# Reading a nanobody interface on an Fe-S cluster protein

The target is an Fe-S cluster protein from Candidatus Magasanikbacteria, or possibly one domain of it. The binder is a 124-residue nanobody, numbered sequentially along its chain rather than by an antibody convention.

Target sequence: MNMYQEELLDHYWHPKNRGNTHDASFSATEHNPLCGDTLTITARVEHDILADIKFNGNGCAISQAAADLLTESLAGKTIQNAGMFSPDAMRTLLNVPISGAREKCALLALTAFQKGLNDYAHN

Starting nanobody: QVQLQESGGGLVQAGESLRLSCAASGGTFRLLAMGWFRQAPGKEREFVASIYLRVGSTYAMDFVKGRFTISRDNSKNTLYLQMNSLKPEDTAVYYCAASRTVWGLIDPDEYDYWGQGTQVTVSS

A model of the two together, with the target as the first chain:
């Protein structure tokens, strides 16, 4: 097992940001019908900064590890900068072979976050 | 400690090409992004192009699109900037930079490591 696969599995088995954000400013849930994964992102915004961000849900190791990596990276960022987080940034964090339906699992957390942030910004 | 060393600069005529190289060493396994910046005399350092190392996605400023290409050779830990159709306004010191985060894109403050720079001078 290479160093990247070990890091991915560590985020799956020992997530730092699994849970629900207290007094969340936004919440969004996404579902991947191809694999049945469901993921919820909750976040609290304070002075345009992501003061807390958590994920919860059901899914494969890739979707769960990706959610933990994403939330770890986003915590403490301004919502403007966080909104620019791209699919390529997510793929860069993961750095494991992902194709087909697994790519949708890898991006599920980002899709949920982007949906929630967009809804927050328009309210 | 990551160290970056640029090479390939020099004096060229307008319309000619140069290829800059940046050799990265020391703990490079954790680098997620690299980029090229430039600074002309009396001007602020400006972003030229960047790349996410693991996926190969590139970003370049409009003023260099079609002329400059950023690329890498992972087997040699080397970043390249191919500069074609050079103009006198491209005259600057060119810097290689690297980031351990995915936030190293166009913002120099998100880059943790910098080379010493290589001079590119384009005469008319």
């Amino acid at each position: 097992m290479n160093m990247y696969q070990e890091e991915l599995l560590d985020h799956y088995w020992h997530p730092k940001n699994r849970g629900n954000t207290h007094d969340a400013s936004f919440s969004a849930t996404e579902h991947n019908p191809l694999c049945g994964d469901t993921l919820t992102i909750t976040a609290r915004v304070e002075h345009d900064i992501l003061a807390d961000i958590k994920f919860n849900g059901n899914g494969c190791a890739i979707s769960q590890a990706a959610a933990d990596l994403l939330t770890e990276s986003l915590a403490g960022k301004t919502i403007q900068n966080a909104g620019m987080f791209s699919p390529d940034a997510m793929r860069t964090l993961l750095n494991v072979p992902i194709s087909g339906a697994r790519e949708k699992c890898a991006l599920l957390a980002l899709t949920a976050f982007q949906k929630g942030l967009n809804d927050y910004a328009h309210n | 400690q990551v160290q970056l060393q640029e090479s390939g600069g020099g004096l060229v005529q307008a319309g000619e090409s140069l290829r800059l190289s940046c050799a990265a060493s020391g703990g490079t396994f954790r680098l997620l992004a690299m980029g090229w910046f430039r600074q002309a005399p009396g001007k602020e350092r400006e972003f030229v192009a960047s790349i996410y190392l693991r996926v190969g996605s590139t970003y370049a400023m409009d003023f260099v699109k079609g002329r400059f290409t950023i690329s890498r050779d992972n087997s040699k830990n080397t970043l390249y900037l191919q500069m074609n159709s050079l103009k006198p306004e491209d005259t600057a010191v060119y810097y290689c930079a690297a980031s351990r985060t995915v936030w190293g894109l166009i913002d120099p403050d998100e880059y943790d490591y910098w080379g010493q720079g290589t001079q590119v001078t384009v005469s008319s």

The site is mostly helical. At the start, the nanobody's CDR1 and CDR2 loops lie near target D88 and T92, while CDR3 reaches across target F85 toward S73 and K77. Every structure and every effect on binding here is computed, not measured.

Each mutant is made from the running best and compared with it. The swaps are always in the nanobody.

## CDR1, CDR2 and the helix bearing D88

Suppose we introduce L32K, R54F and S57L together. In CDR1, L32 rests on target T92. In CDR2, R54 hydrogen-bonds to target Y4 and the T92 backbone and lies against N95, while S57 hydrogen-bonds to target D88. What happens to binding?

Result: Predicted binding decreases, and the mutant has no reliable placement on the target. Phenylalanine and leucine cannot make the old side-chain hydrogen bonds, and lysine puts a charge at a packing position. Any of these could contribute.

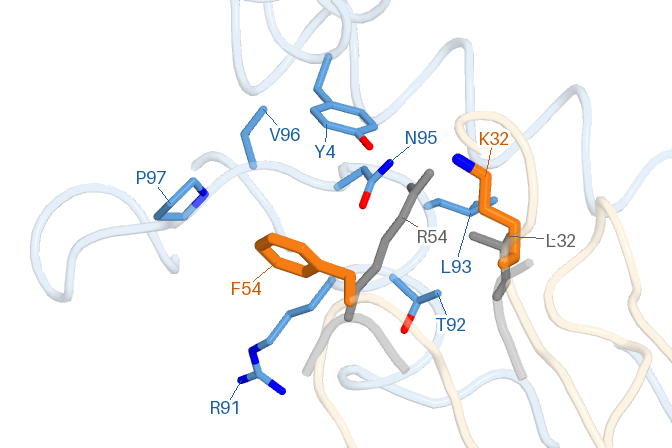
R54F and L32K near target Y4, T92 and N95, with old side chains in gray, new ones in orange and target residues in blue. Dashes in these pictures mark polar contacts in a single prediction; only those that persist from model to model count as bonds in the text.

Binder V55, in CDR2, packs against target D88 and R91. What is the expected outcome of V55S alone?

Result: Probably much weaker binding, with no dependable model of the complex. Serine offers less packing surface than valine, and in this setting its hydroxyl apparently does not make up the difference.

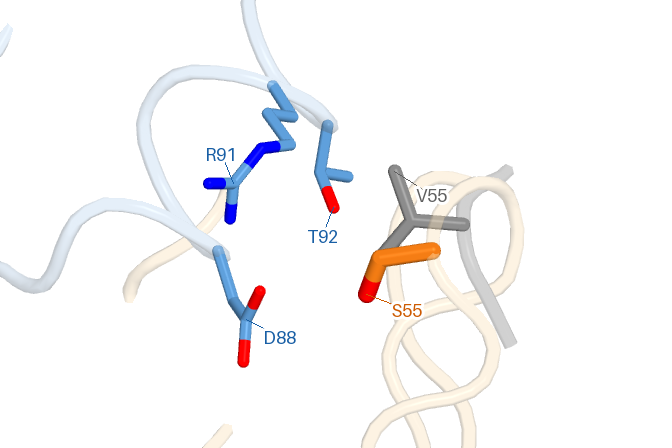
V55S beside target D88, R91 and T92.

Now combine V55S with L32I and Y59L. Binder V55 lies on target D88 and R91, L32 lies on T92, and Y59 in CDR2 only grazes S86 and D88. Does this improve, impair or maintain binding?

Result: It likely improves predicted binding by a wide margin, and this mutant becomes the running best. S55 hydrogen-bonds to target D88, L59 packs on M84, and I32 only brushes T92. In CDR3, W103 gains packing on target S73 and a backbone hydrogen bond to N81, and L105 also meets N81. Meanwhile Y52 leaves D88, and R54 stops packing on T92 and N95.

The nanobody seems to settle differently, leaning more on the M84 and N81 side of the site. Since V55S alone scores poorly, its effect depends on one or both partners, and no single swap earns the credit.

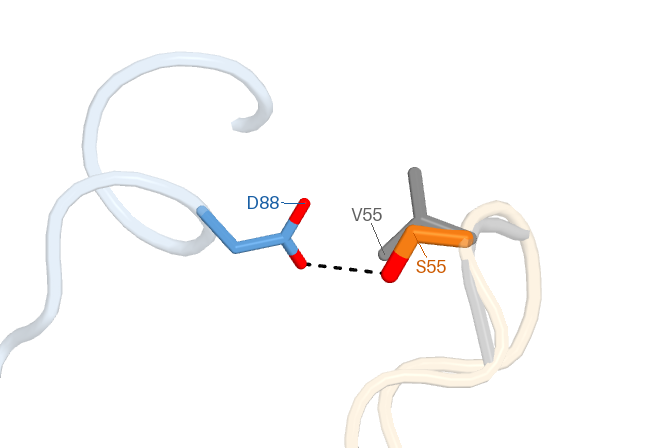
V55S beside target D88, with the earlier binder overlaid on the new pose.

Binder S55 now hydrogen-bonds to target D88. Does S55I cost us anything?

Result: Yes, a great deal of predicted binding is lost. I55 packs on target D88 and R91, Y52 meets D88 and T92, and R54 bonds to the T92 backbone again. However, the L59 contact with M84 disappears, as do the W103 backbone bond and L105 packing at N81. Isoleucine cannot hydrogen-bond to the aspartate, and it appears to draw the nanobody back toward its starting arrangement.

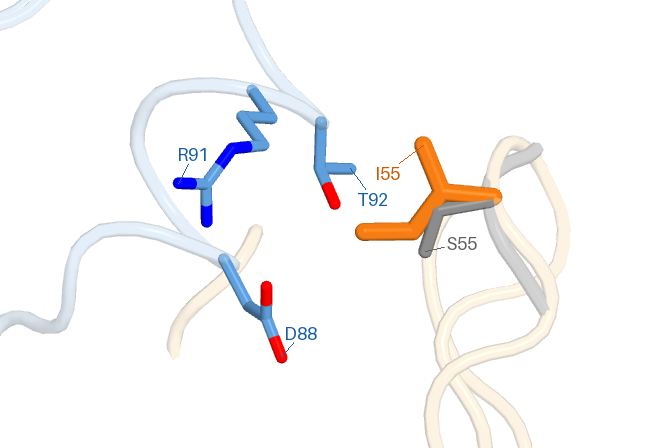
S55I near target D88, R91 and T92, with the earlier binder overlaid on the new pose.

Say we introduce S55Y instead, replacing the serine bonded to target D88 with a hydroxyl on a large ring. What happens?

Result: Modelled binding decreases. Y55 packs on target D88, R91 and T92, binder I32 gains T92, and V102 gains A89, but the hydrogen bond from position 55 is gone. Extra packing apparently does not replace it. Tyrosine costs less than isoleucine, so size alone is not the explanation.

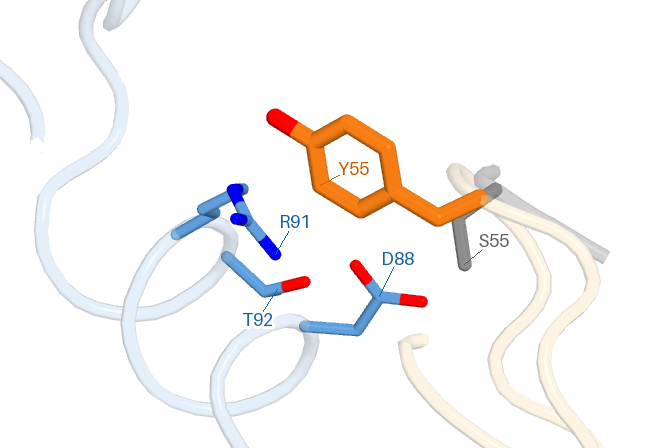
S55Y against target D88, R91 and T92.

Nearby, binder S57 both touches target D88 and hydrogen-bonds to it. What should we expect from S57A?

Result: Probably diminished binding in the model. A57 still touches D88 but cannot form the bond. Because the swap removes only a hydroxyl, it suggests that this carboxylate prefers a polar partner at 57 too.

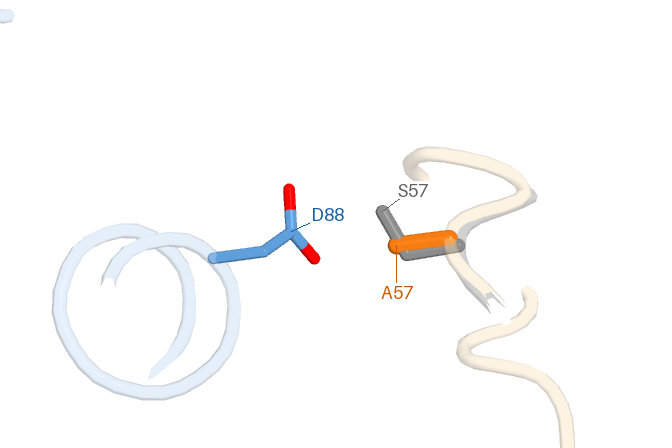
S57A beside target D88.

## CDR3, its CDR2 neighbors and the patch around F85

Consider S55N, V102M and W103F. Binder S55 bonds to target D88. In CDR3, V102 packs on target F85, T92 and L93. W103 lies against S73, L74, K77, A82 and F85, with a hydrogen bond to S73 and a backbone bond to N81. Is binding improved, impaired or maintained?

Result: The prediction is that it is severely impaired, and no trustworthy pose emerges. Phenylalanine lacks tryptophan's breadth and ring NH, while methionine and asparagine are longer than the residues they replace. This mutant cannot separate those effects.

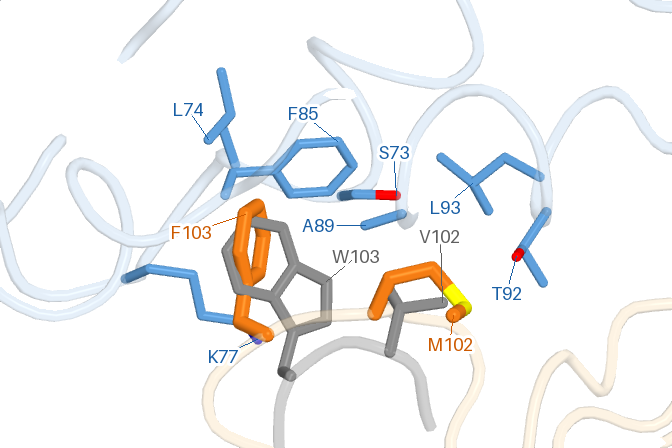
W103F and V102M among target S73, L74, K77, F85, T92 and L93.

Binder Y52 rests on target A89, L59 on M84, and V102 on F85, T92 and L93. Do Y52D, L59H and V102Y together cost us anything?

Result: Yes, expected binding falls steeply, and the nanobody's position becomes uncertain. Aspartate may be repelled by target D88, histidine is a more polar partner for M84, and tyrosine may crowd the space valine fills. Their individual shares are unknown.

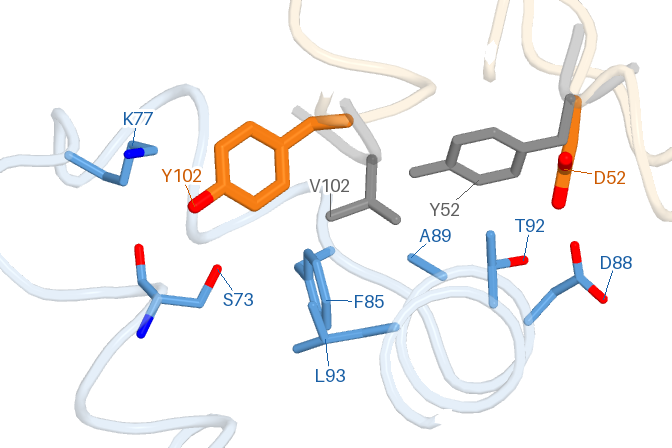
V102Y and Y52D near target F85, D88, A89 and L93, with the mutant overlaid on the earlier design's pose.

Binder L105, in CDR3, packs against target N81, M84 and F85. If we introduce L105P, what happens?

Result: Computed binding decreases sharply, leaving no convincing pose. Proline lacks leucine's reach and constrains the backbone, so lost packing, a distorted loop or both could be responsible.

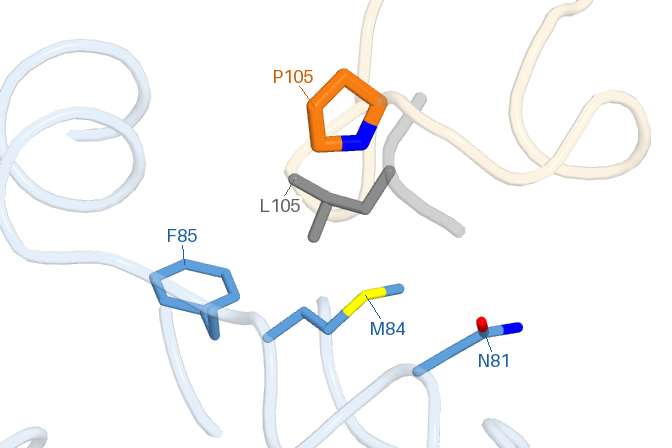
L105P near target N81, M84 and F85.

Binder L59 touches target M84, L105 covers N81, M84 and F85, and D107 in CDR3 lies against N81 with a backbone hydrogen bond to it. What is the expected outcome of L59G, L105S and D107P?

Result: Probably far weaker binding, with no clear docking arrangement. Both leucines on M84 are removed, and proline has no backbone NH to donate. The loss plausibly reflects disruption of this whole patch.

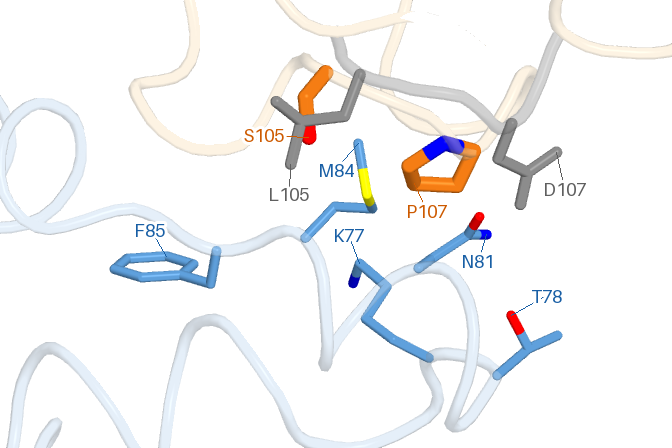
L105S and D107P near target K77, N81, M84 and F85.

L105V keeps a branched hydrocarbon at the position facing target N81, M84 and F85. Does it improve, impair or maintain binding?

Result: It likely impairs predicted binding heavily, and the complex cannot be placed with confidence. Valine is shorter and branches closer to the backbone. Together with the proline result, this suggests that position 105 needs leucine's reach and shape as well as its nonpolar character.

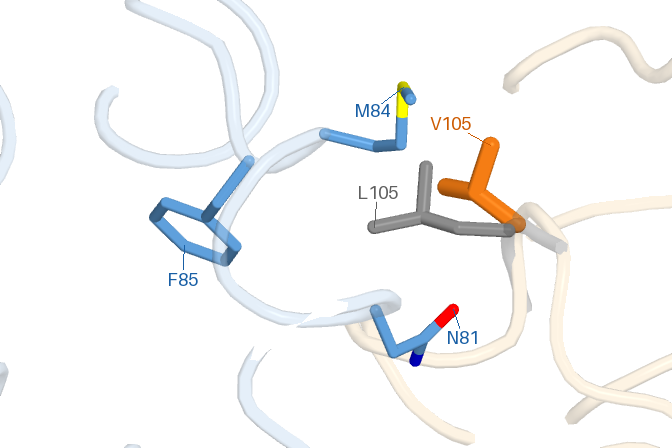
L105V near target N81, M84 and F85, with the mutant overlaid on the earlier design's pose.

Binder W103 spans target S73, L74, K77, A82 and F85, and hydrogen-bonds to S73 and N81. Does W103D, which puts a negative charge near K77, cost anything?

Result: Yes, the predicted loss is large, and no reliable pose remains. Any attraction to the lysine presumably cannot repay the loss of a broad aromatic surface and the cost of placing a carboxylate beside nonpolar residues.

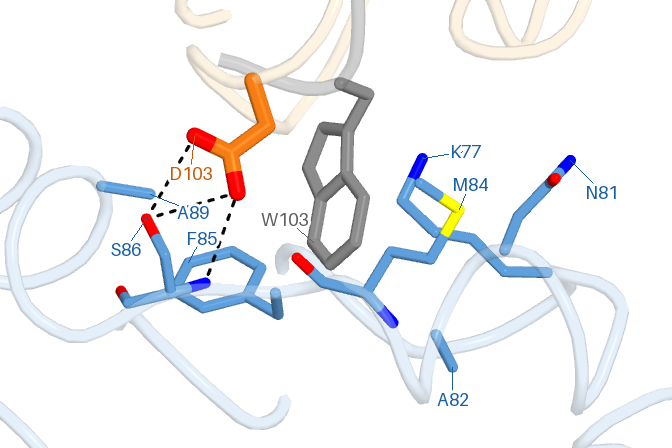
W103D near target K77, N81, A82 and F85.

## CDR2 and the surface from M84 to N95

Suppose we introduce S55L where the binder's serine hydrogen-bonds to target D88. What happens to binding?

Result: Predicted binding decreases greatly. L55 packs on D88 without bonding to it, while binder W103 gains packing on target N81 and E110 forms a salt bridge with target K77. Those gains do not rescue it. As with isoleucine and tyrosine, the missing hydrogen bond is a likely factor, though contacts do not fully explain the differing penalties.

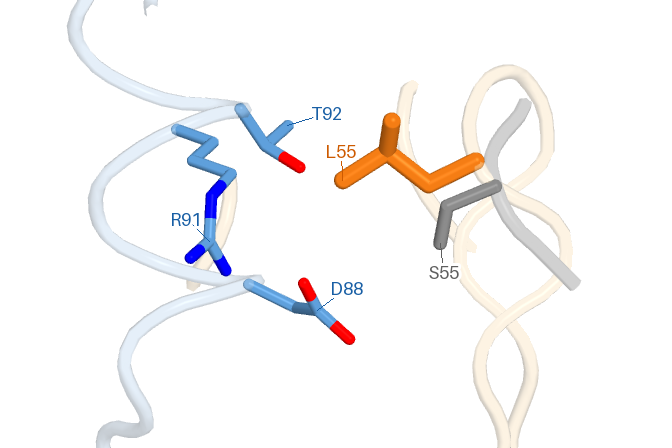
S55L near target D88, R91 and T92.

Binder Y52 packs on target A89, L59 on M84, and L105 on N81, M84 and F85. What do we expect from Y52E, L59R and L105S?

Result: Probably much diminished binding, with no credible pose predicted. Packing residues all become charged or polar. The earlier single swaps at 105 suggest that losing that leucine could be enough, so this says little about 52 or 59 individually.

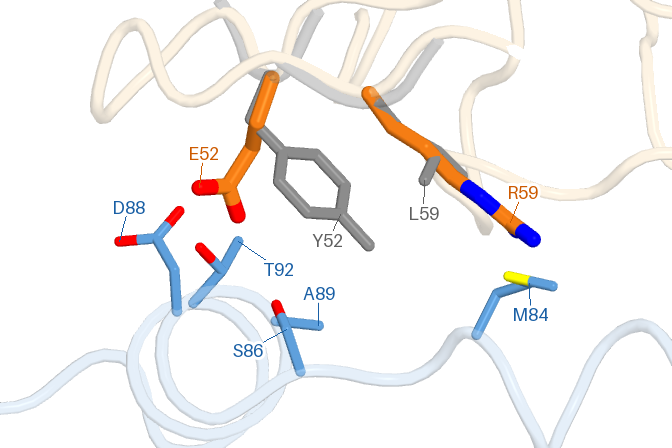
Y52E and L59R near target M84, D88 and A89, with the mutant overlaid on the earlier design's pose.

In the running best, binder R54 only skims target N95. Does R54Q improve, impair or maintain binding?

Result: It likely improves predicted binding, and the swap is carried forward. Q54 makes no persistent contact with the target, so contacts do not explain the gain. One possibility is that a shorter, neutral side chain is easier to accommodate than a largely unpaired arginine near target R91.

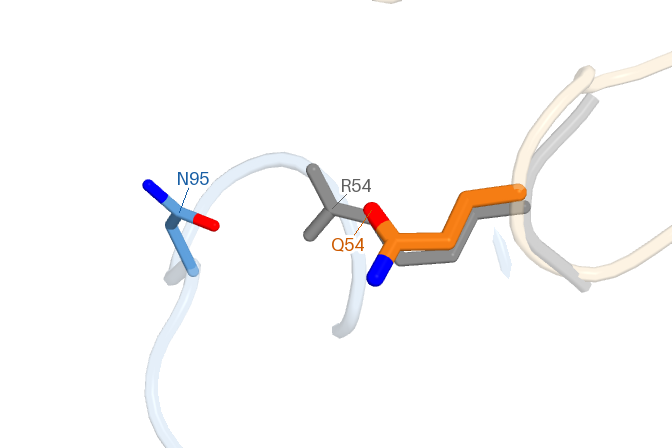
R54Q near target N95.

## What this target wants from a binder

The best design carries L32I, R54Q, V55S and Y59L. It has a confidently modelled interface and far better predicted binding than the start.

Final nanobody: QVQLQESGGGLVQAGESLRLSCAASGGTFRLIAMGWFRQAPGKEREFVASIYLQSGSTLAMDFVKGRFTISRDNSKNTLYLQMNSLKPEDTAVYYCAASRTVWGLIDPDEYDYWGQGTQVTVSS

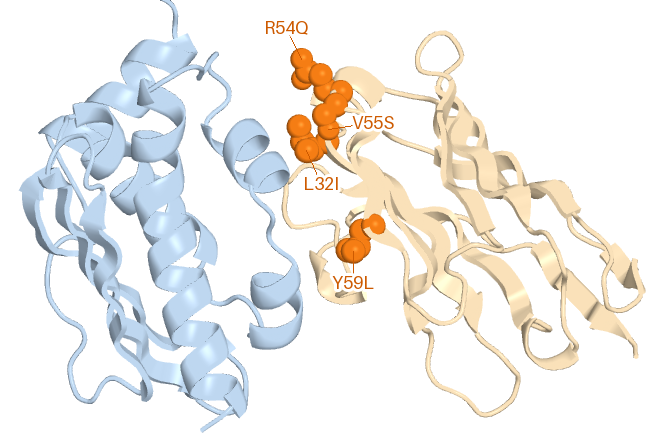
The whole final complex, with the target in pale blue, the nanobody in pale orange and side chains that differ from the start as orange spheres.

The predictions favor a largely nonpolar CDR3 over the patch around target F85. Binder W103 supplies a broad ring and a hydrogen bond to S73, and L105 reaches M84 and F85. Backbone groups of W103, I106 and D107 hydrogen-bond to target N81, while E110 rests on K77. Binder V102 on target F85, T92 and L93, Y52 on A89, and L59 on M84 add packing, though these positions are changed only in combinations.

Facing target D88, the predictions favor small hydroxyl side chains. Binder S55 supplies a hydrogen bond, but is preferred only in a design that also carries I32 and L59. Serine beats alanine at 57, although the final model shows it only packing on D88. At 54, neutral glutamine is preferred to arginine.

They argue against a charged stub in place of W103, a shorter side chain at 105, and bulky or greasy replacements for S55, even when these add contacts elsewhere.